Interviewer: The target is a bacterial DUF1810 domain-containing protein, with this sequence: MTSEDPHNLQRFLDAQNKKYVSALRELHNGKKLSHWIWYIFPQVAGLGHSSIAQEYAISSKEEASAYLSHEVLGSRLHECASALLPHKDKRVEDIMGFPDDLKLKSSMTLFARFC

The starting design is a 90-residue minibinder: SDEVFERVWEWTGGERGQQEVKRYNRRETLRKLKREGITDRESIARVLMKAFDLSRERAREIAEEIVELIRENGSVSEDDFLEVMRRELD

Here is the predicted structure of the unmutated complex.
Amino acid sequence: MTSEDPHNLQRFLDAQNKKYVSALRELHNGKKLSHWIWYIFPQVAGLGHSSIAQEYAISSKEEASAYLSHEVLGSRLHECASALLPHKDKRVEDIMGFPDDLKLKSSMTLFARFC
Amino acid sequence: SDEVFERVWEWTGGERGQQEVKRYNRRETLRKLKREGITDRESIARVLMKAFDLSRERAREIAEEIVELIRENGSVSEDDFLEVMRRELD
Repeated sequence: MTSEDPHNLQRFLDAQNKKYVSALRELHNGKKLSHWIWYIFPQVAGLGHSSIAQEYAISSKEEASAYLSHEVLGSRLHECASALLPHKDKRVEDIMGFPDDLKLKSSMTLFARFC
Repeated sequence: SDEVFERVWEWTGGERGQQEVKRYNRRETLRKLKREGITDRESIARVLMKAFDLSRERAREIAEEIVELIRENGSVSEDDFLEVMRRELD
């Protein structure tokens, strides 16, 4: 029997519930100030080794596609990525900080190249 | 695919800077250590904790291997660093 949420994408909605607005504001302002990288810009499994990194890791191409197709999560990922484009004249590290510059690259590699 | 994701991906370095995300992240971590002159175990461990989401204990174990390479060779090469990370994280 197939569940309505076979990848448990709800975990991302739950994590974003109180953080999304502030995360988006930080991106628009061009400086990441708080801790939200794992569930705002998800990356493929195997890159992070902590419990939070593993909880929000994307485990398959099917999950990544479902994330993008999700009406809320897909729109939010697009909106967050769009908020970064005006800042492209600066270095990624100057906006995201280390190591979140690497995590952003990992996330965009997943969603731009493997979906 | 979404053009916005492609544009951000290109800004982060795209294919020119990386063929595999895992190896790219490890290379950039070493570059940060060298750029900032970080050679002591605790500082290396803190960088590894953040970059790879490691526990303090695990990061210290790996950092000690890197410190040993620095002691033996004066620095740590990219090849040696990547081999340590492959052995320890893969």

Where do they meet?

Designer: The binder's first helix lays Val4, Phe5, Val8, Trp9 and Trp11 against a largely hydrophobic helical surface that includes the target's Ala81, Leu85, Leu104 and Met108. Its second helix runs past target Leu102, Ser106 and Thr109, while its third helix and the following loop meet the target around Pro99 and His49. All structures and binding outcomes here come from computation, not experiment.

Interviewer: What happens in the trial of binder arginine 35 to valine?

Designer: Predicted binding is about the same, so the starting design remains the baseline, the best so far. Arg35, on the second helix, forms a salt bridge with target Glu93, whereas valine makes no steady contact. The pose shifts and binder Glu20 pairs with target Lys105, which may compensate.

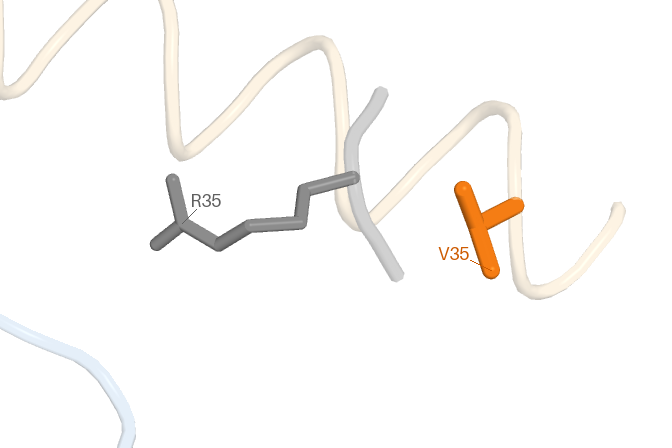
Arginine 35 to valine, with the old binder overlaid on the new pose and no target residue close enough to draw; close-ups show old side chains gray, new ones orange and target residues blue. Throughout, dashed lines are the polar contacts of just the one model drawn; some don't hold up in repeat predictions, and the text doesn't count them.

Interviewer: And phenylalanine 5 to tyrosine, in the first helix?

Designer: It ranks higher and becomes the baseline. The ring keeps its packing against target Leu68, Leu77, His78, Ala81, Met108 and Ala112, and the added hydroxyl hydrogen-bonds to the backbone of His78. The likely benefit is a polar bond gained without sacrificing hydrophobic contact.

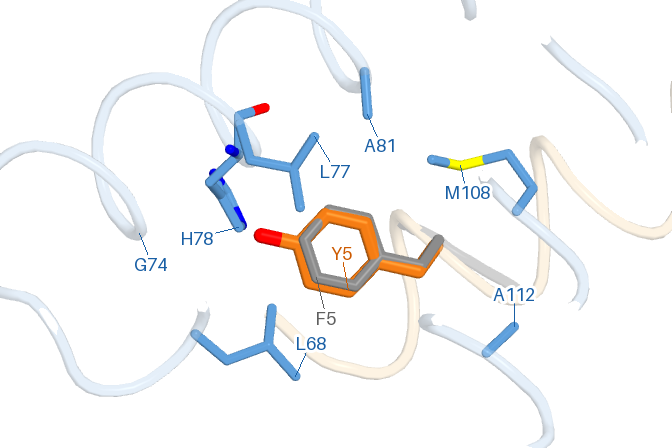
Phenylalanine 5 to tyrosine, with target Leu68, Leu77, His78, Ala81, Met108 and Ala112.

Interviewer: What about leucine 89 to phenylalanine?

Designer: That is predicted to bind far worse, and leucine stays. Leu89, in the fifth helix, rests against target His49, while phenylalanine finds no lasting partner. So small a contact change doesn't explain a drop this large.

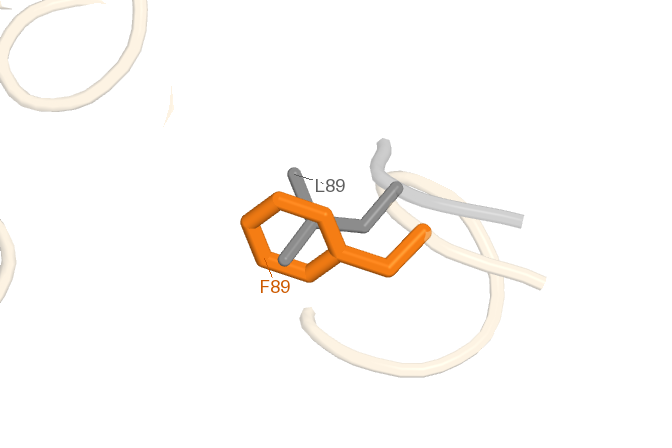
Leucine 89 to phenylalanine, with the old binder overlaid on the new pose and no target residue within drawing range.

Interviewer: How does lysine 50 to leucine fare?

Designer: It ranks lower and is set aside. Binder Lys50, in the third helix, lies against target Pro99, and its backbone hydrogen-bonds to Lys103. Leucine only grazes target Gly46 and Gln54 in a shifted pose, and binder Thr12 and Glu15 lose contacts with target Lys105. Lysine may help hold this helix in position.

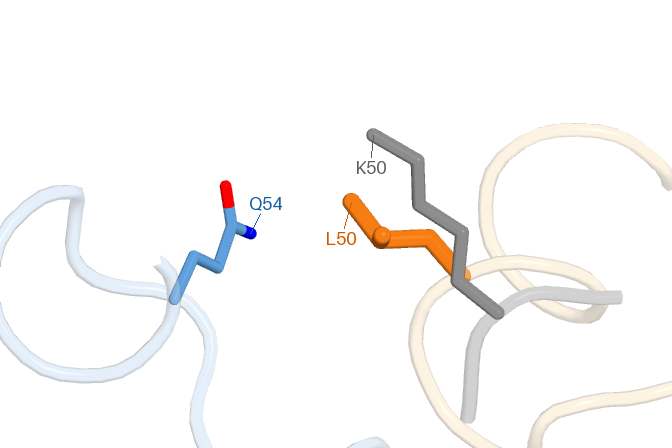
Lysine 50 to leucine beside target Gln54, with the old binder overlaid on the new pose.

Interviewer: Next is aspartate 53 to glutamine, in the loop after that helix.

Designer: Predicted binding is much weaker, so aspartate remains. Binder Asp53 hydrogen-bonds to target Trp38, forms a salt bridge with Lys103, and makes backbone-to-backbone hydrogen bonds with His49 and Ser50. Glutamine merely leans on Trp38 and Ser50, and binder Phe52 also loses its backbone bond to His49. A short, negatively charged side chain seems to organize this network in a way the longer, neutral one cannot.

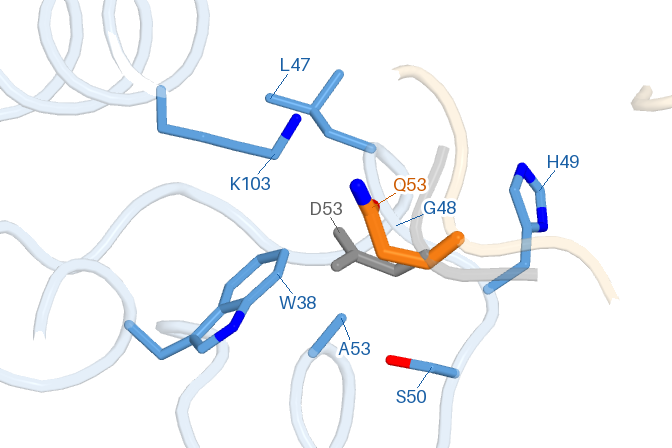
Aspartate 53 to glutamine, with target Trp38, His49, Ser50 and Lys103.

Interviewer: And its neighbor, leucine 54 to lysine?

Designer: This ranks far lower and is dropped. Leucine sits against target His49, which lysine hardly reaches. Binder Phe52 loses its backbone bond to His49, and Asp53 loses hydrogen bonds to target Trp38 and Ser50. Leucine's nonpolar packing probably steadies the loop for those bonds.

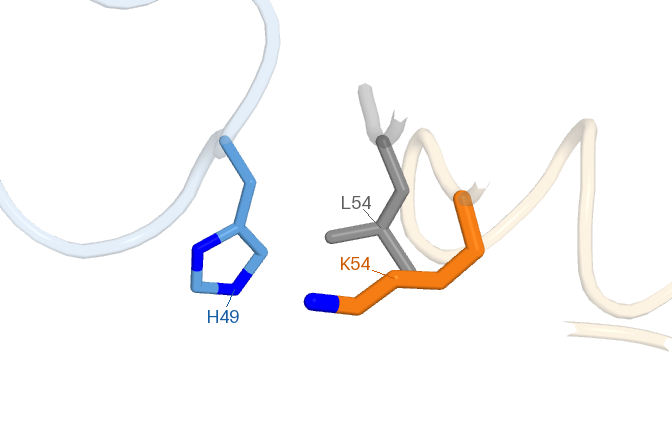
Leucine 54 to lysine, with target His49.

Interviewer: What comes of asparagine 25 to serine together with lysine 32 to phenylalanine?

Designer: The pair is predicted to improve binding, and both second-helix substitutions enter the baseline. Ser25 keeps asparagine's contact with target Leu102 but gives up its hydrogen bond to Ser106. Phe32 meets target Phe98, as lysine does, and binder Thr29 joins in. An aromatic ring plausibly suits that hydrophobic partner better, but neither substitution can be credited alone.

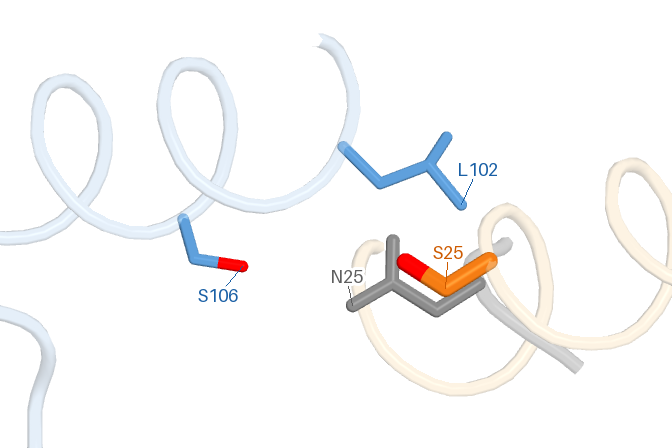
Asparagine 25 to serine, with target Leu102 and Ser106.

Interviewer: How about tyrosine 5 to aspartate with glutamate 6 to lysine?

Designer: The design ranks far worse, with no reliable pose, and the baseline holds. Tyr5 fills a mostly hydrophobic pocket, and Glu6 forms a salt bridge with target Arg113. The substitutions would bury a charge in that pocket and put a positive side chain near the arginine. Either could be responsible.

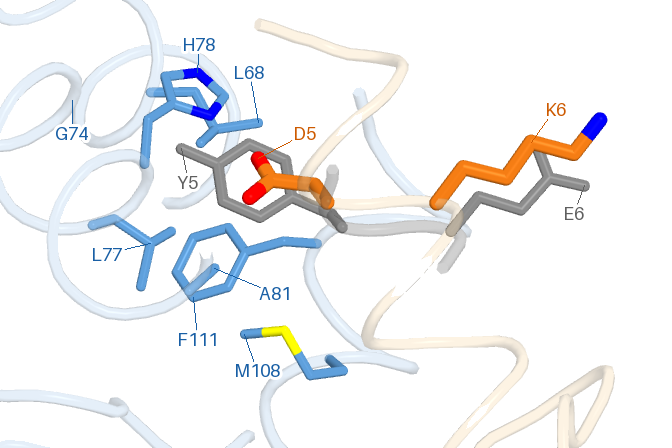
Tyrosine 5 to aspartate and glutamate 6 to lysine, with target Leu68, Leu77, His78, Ala81 and Met108.

Interviewer: What does valine 21 to methionine do?

Designer: It is predicted to impair binding greatly, so valine stays. Val21, in the second helix, fits against target Lys105, Ser106 and Thr109. Methionine trades Thr109 for Leu47, and binder Asp53 loses its backbone bond to target His49. The longer side chain may fit poorly here, though the contacts only partly explain the size of the loss.

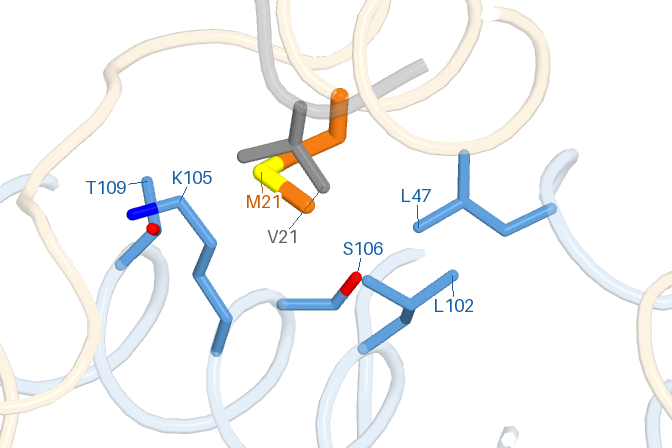
Valine 21 to methionine, with target Leu47, Lys105, Ser106 and Thr109.

Interviewer: And glutamate 28 to glutamine with leucine 89 to arginine?

Designer: The ranking is essentially unchanged, and neither is adopted. Gln28 touches target Leu102 just as glutamate does, suggesting that this contact needs no charge. Arg89 lets go of target His49, and binder Phe52 loses its backbone bond there, while binder Gln18 gains a hydrogen bond to target Ser106. Losing the Leu89 contact is therefore unlikely to be the whole reason for phenylalanine's earlier result.

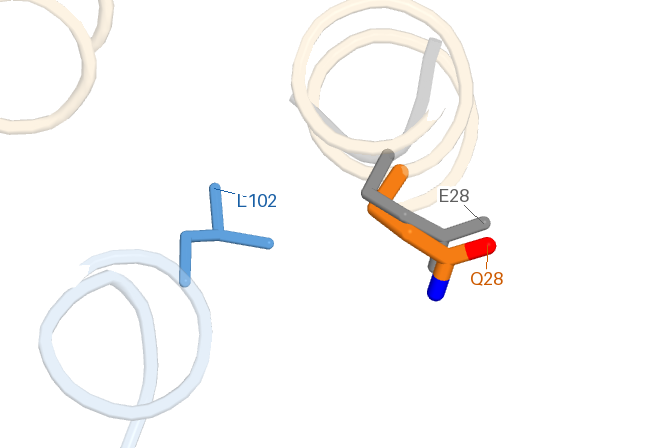
Glutamate 28 to glutamine, with target Leu102.

Interviewer: What about serine 25 to asparagine with alanine 51 to aspartate?

Designer: Together they are predicted to bind much worse, and both are discarded. The pose shifts, with position 25 moving from target Leu102 to Leu47. Position 51, in the third helix, leaves target Pro99 and hydrogen-bonds to His49. Asparagine is present in earlier baselines, which casts suspicion on placing a charge by the nonpolar proline, but this trial doesn't separate the substitutions.

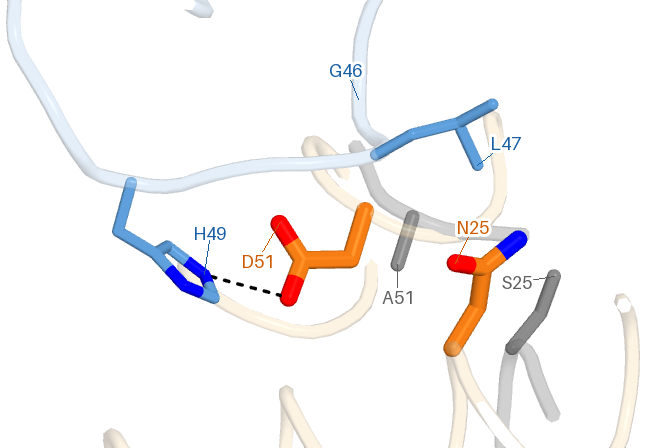
Alanine 51 to aspartate and serine 25 to asparagine, with target Gly46, Leu47 and His49 and the old binder overlaid on the new pose.

Interviewer: How does arginine 16 to tyrosine compare?

Designer: Predicted binding is weaker, so arginine is kept. From the loop after the first helix, Arg16 only brushes target Arg113, and tyrosine only brushes Lys105 and Thr109. Neighboring binder Glu15 loses its packing against target Lys105, so the cost may be indirect.

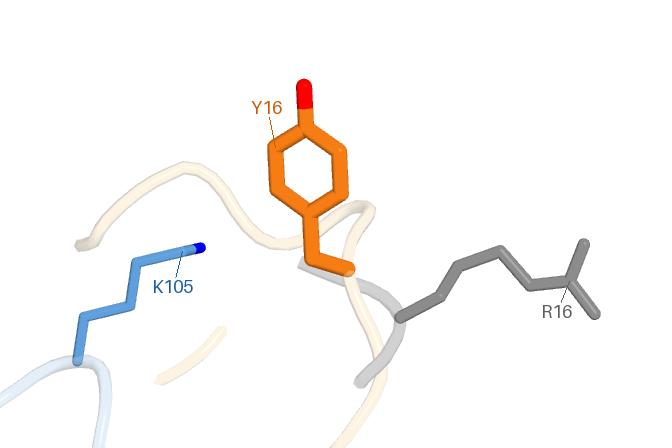
Arginine 16 to tyrosine, with target Lys105.

Interviewer: And tryptophan 11 to tyrosine with alanine 51 to tryptophan?

Designer: That combination ranks worse and isn't carried forward. Binder Trp11 nestles among target Leu84, Lys88, Val92 and Ile95, hydrogen-bonding to the backbone of Lys88 and Lys90. Tyrosine bonds to the backbone of His87 and Lys90 but loses Leu84. Binder Trp51 leaves target Pro99 for Gly46 and His49 as the pose shifts. A smaller ring at 11, excess bulk at 51, or both could account for the result.

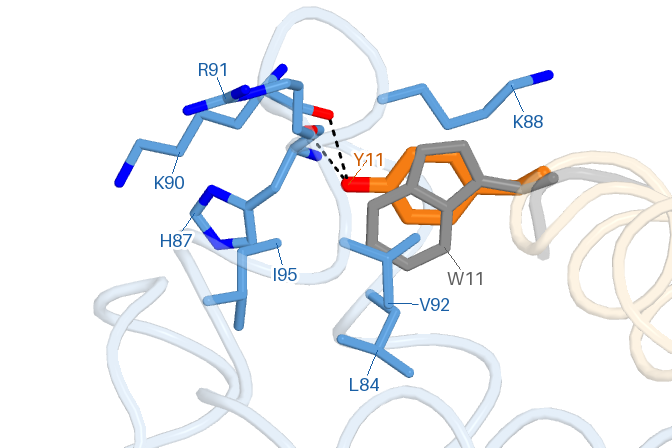
Tryptophan 11 to tyrosine, with target Leu84, His87, Lys88, Lys90, Val92 and Ile95.

Interviewer: What happens with glutamine 18 to lysine?

Designer: It ranks much lower, leaving the baseline intact. Gln18, in the second helix, contacts target Val44 and Thr109 and hydrogen-bonds to the backbone of Ser106. Lysine only skims target Lys105, and the pose moves. A positive charge is probably unwelcome on this largely nonpolar patch close to another lysine.

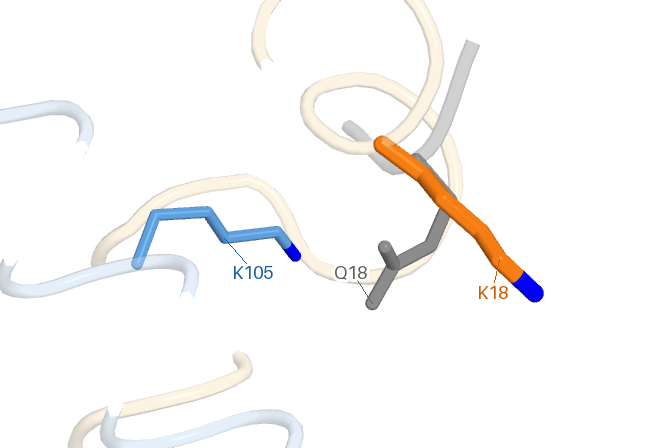
Glutamine 18 to lysine beside target Lys105, with the old binder overlaid on the new pose.

Interviewer: And glutamine 18 to tryptophan with phenylalanine 52 to leucine?

Designer: Predicted binding is far weaker, and neither is retained. In a shifted pose, Trp18 lies on target Leu102, abandoning glutamine's partners. Leu52 lacks phenylalanine's backbone bond to target His49 and has no stable contact. Tryptophan may be too large for the original spot, but the change at 52 could matter as much.

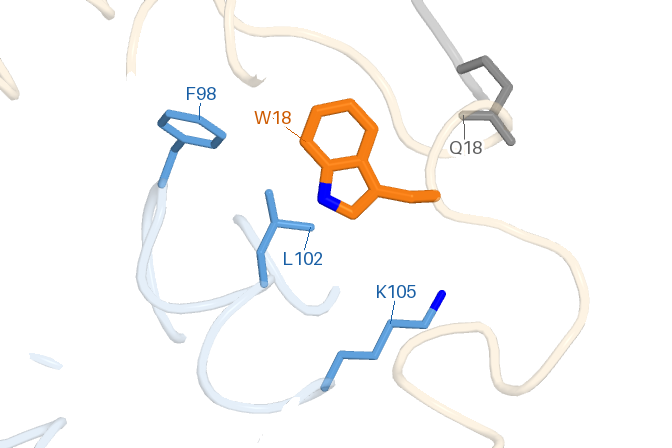
Glutamine 18 to tryptophan, with target Phe98, Leu102 and Lys105 and the old binder overlaid on the new pose.

Interviewer: What about glutamine 18 to histidine with alanine 51 to threonine?

Designer: This is predicted to bind better and becomes the baseline. His18 gives up the hydrogen bond to target Ser106, but keeps Val44 and Thr109 and adds Leu110 and Phe114. Thr51 stays on target Pro99, like alanine. Binder Thr29 and Val47 release target Phe98, and binder Leu89 releases His49. A compact ring may fill the patch at 18 well, although threonine's contribution can't be separated.

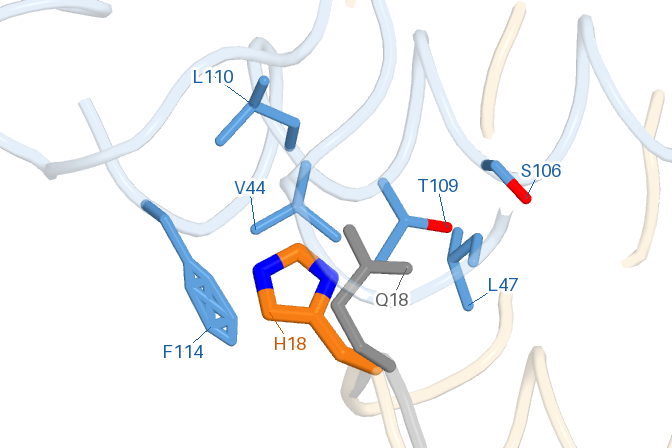
Glutamine 18 to histidine, with target Val44, Ser106, Thr109, Leu110 and Phe114.

Interviewer: Which design is best overall?

Designer: That one, which carries Tyr5, His18, Ser25, Phe32 and Thr51. It ranks far higher than the start, and its modelled interface is confident.

Its sequence is: SDEVYERVWEWTGGERGHQEVKRYSRRETLRFLKREGITDRESIARVLMKTFDLSRERAREIAEEIVELIRENGSVSEDDFLEVMRRELD

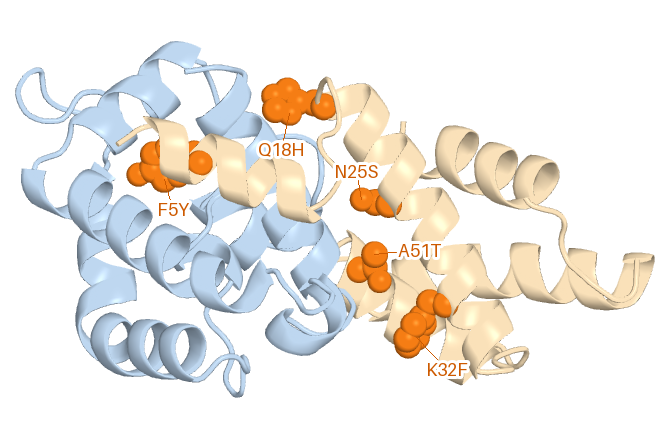
The final complex, with the target pale blue, the binder pale orange and side chains that differ from the start as orange spheres.

Interviewer: So what does this target want from a binder?

Designer: The predictions favor a hydrophobic first helix carrying Val4, Val8, Trp9 and Trp11, with tyrosine at 5 to combine ring packing with a bond to the target's His78 backbone. On the second helix they favor compact valine at 21. Histidine at 18 against target Leu110 and Phe114, serine at 25, and phenylalanine at 32 against target Phe98 also appear suitable, though each is supported only as part of a pair.

Farther along, they favor binder Lys50 and a small, uncharged residue at 51 beside target Pro99. They strongly favor aspartate at 53 for target Trp38 and Lys103, with leucine at 54 supporting the backbone pairing around target His49.

They argue against lysine at 18 or 54, methionine at 21, tyrosine at 16 and phenylalanine at 89. Less certainly, they disfavor charge at 5 or 51, and tryptophan at 18 or 51.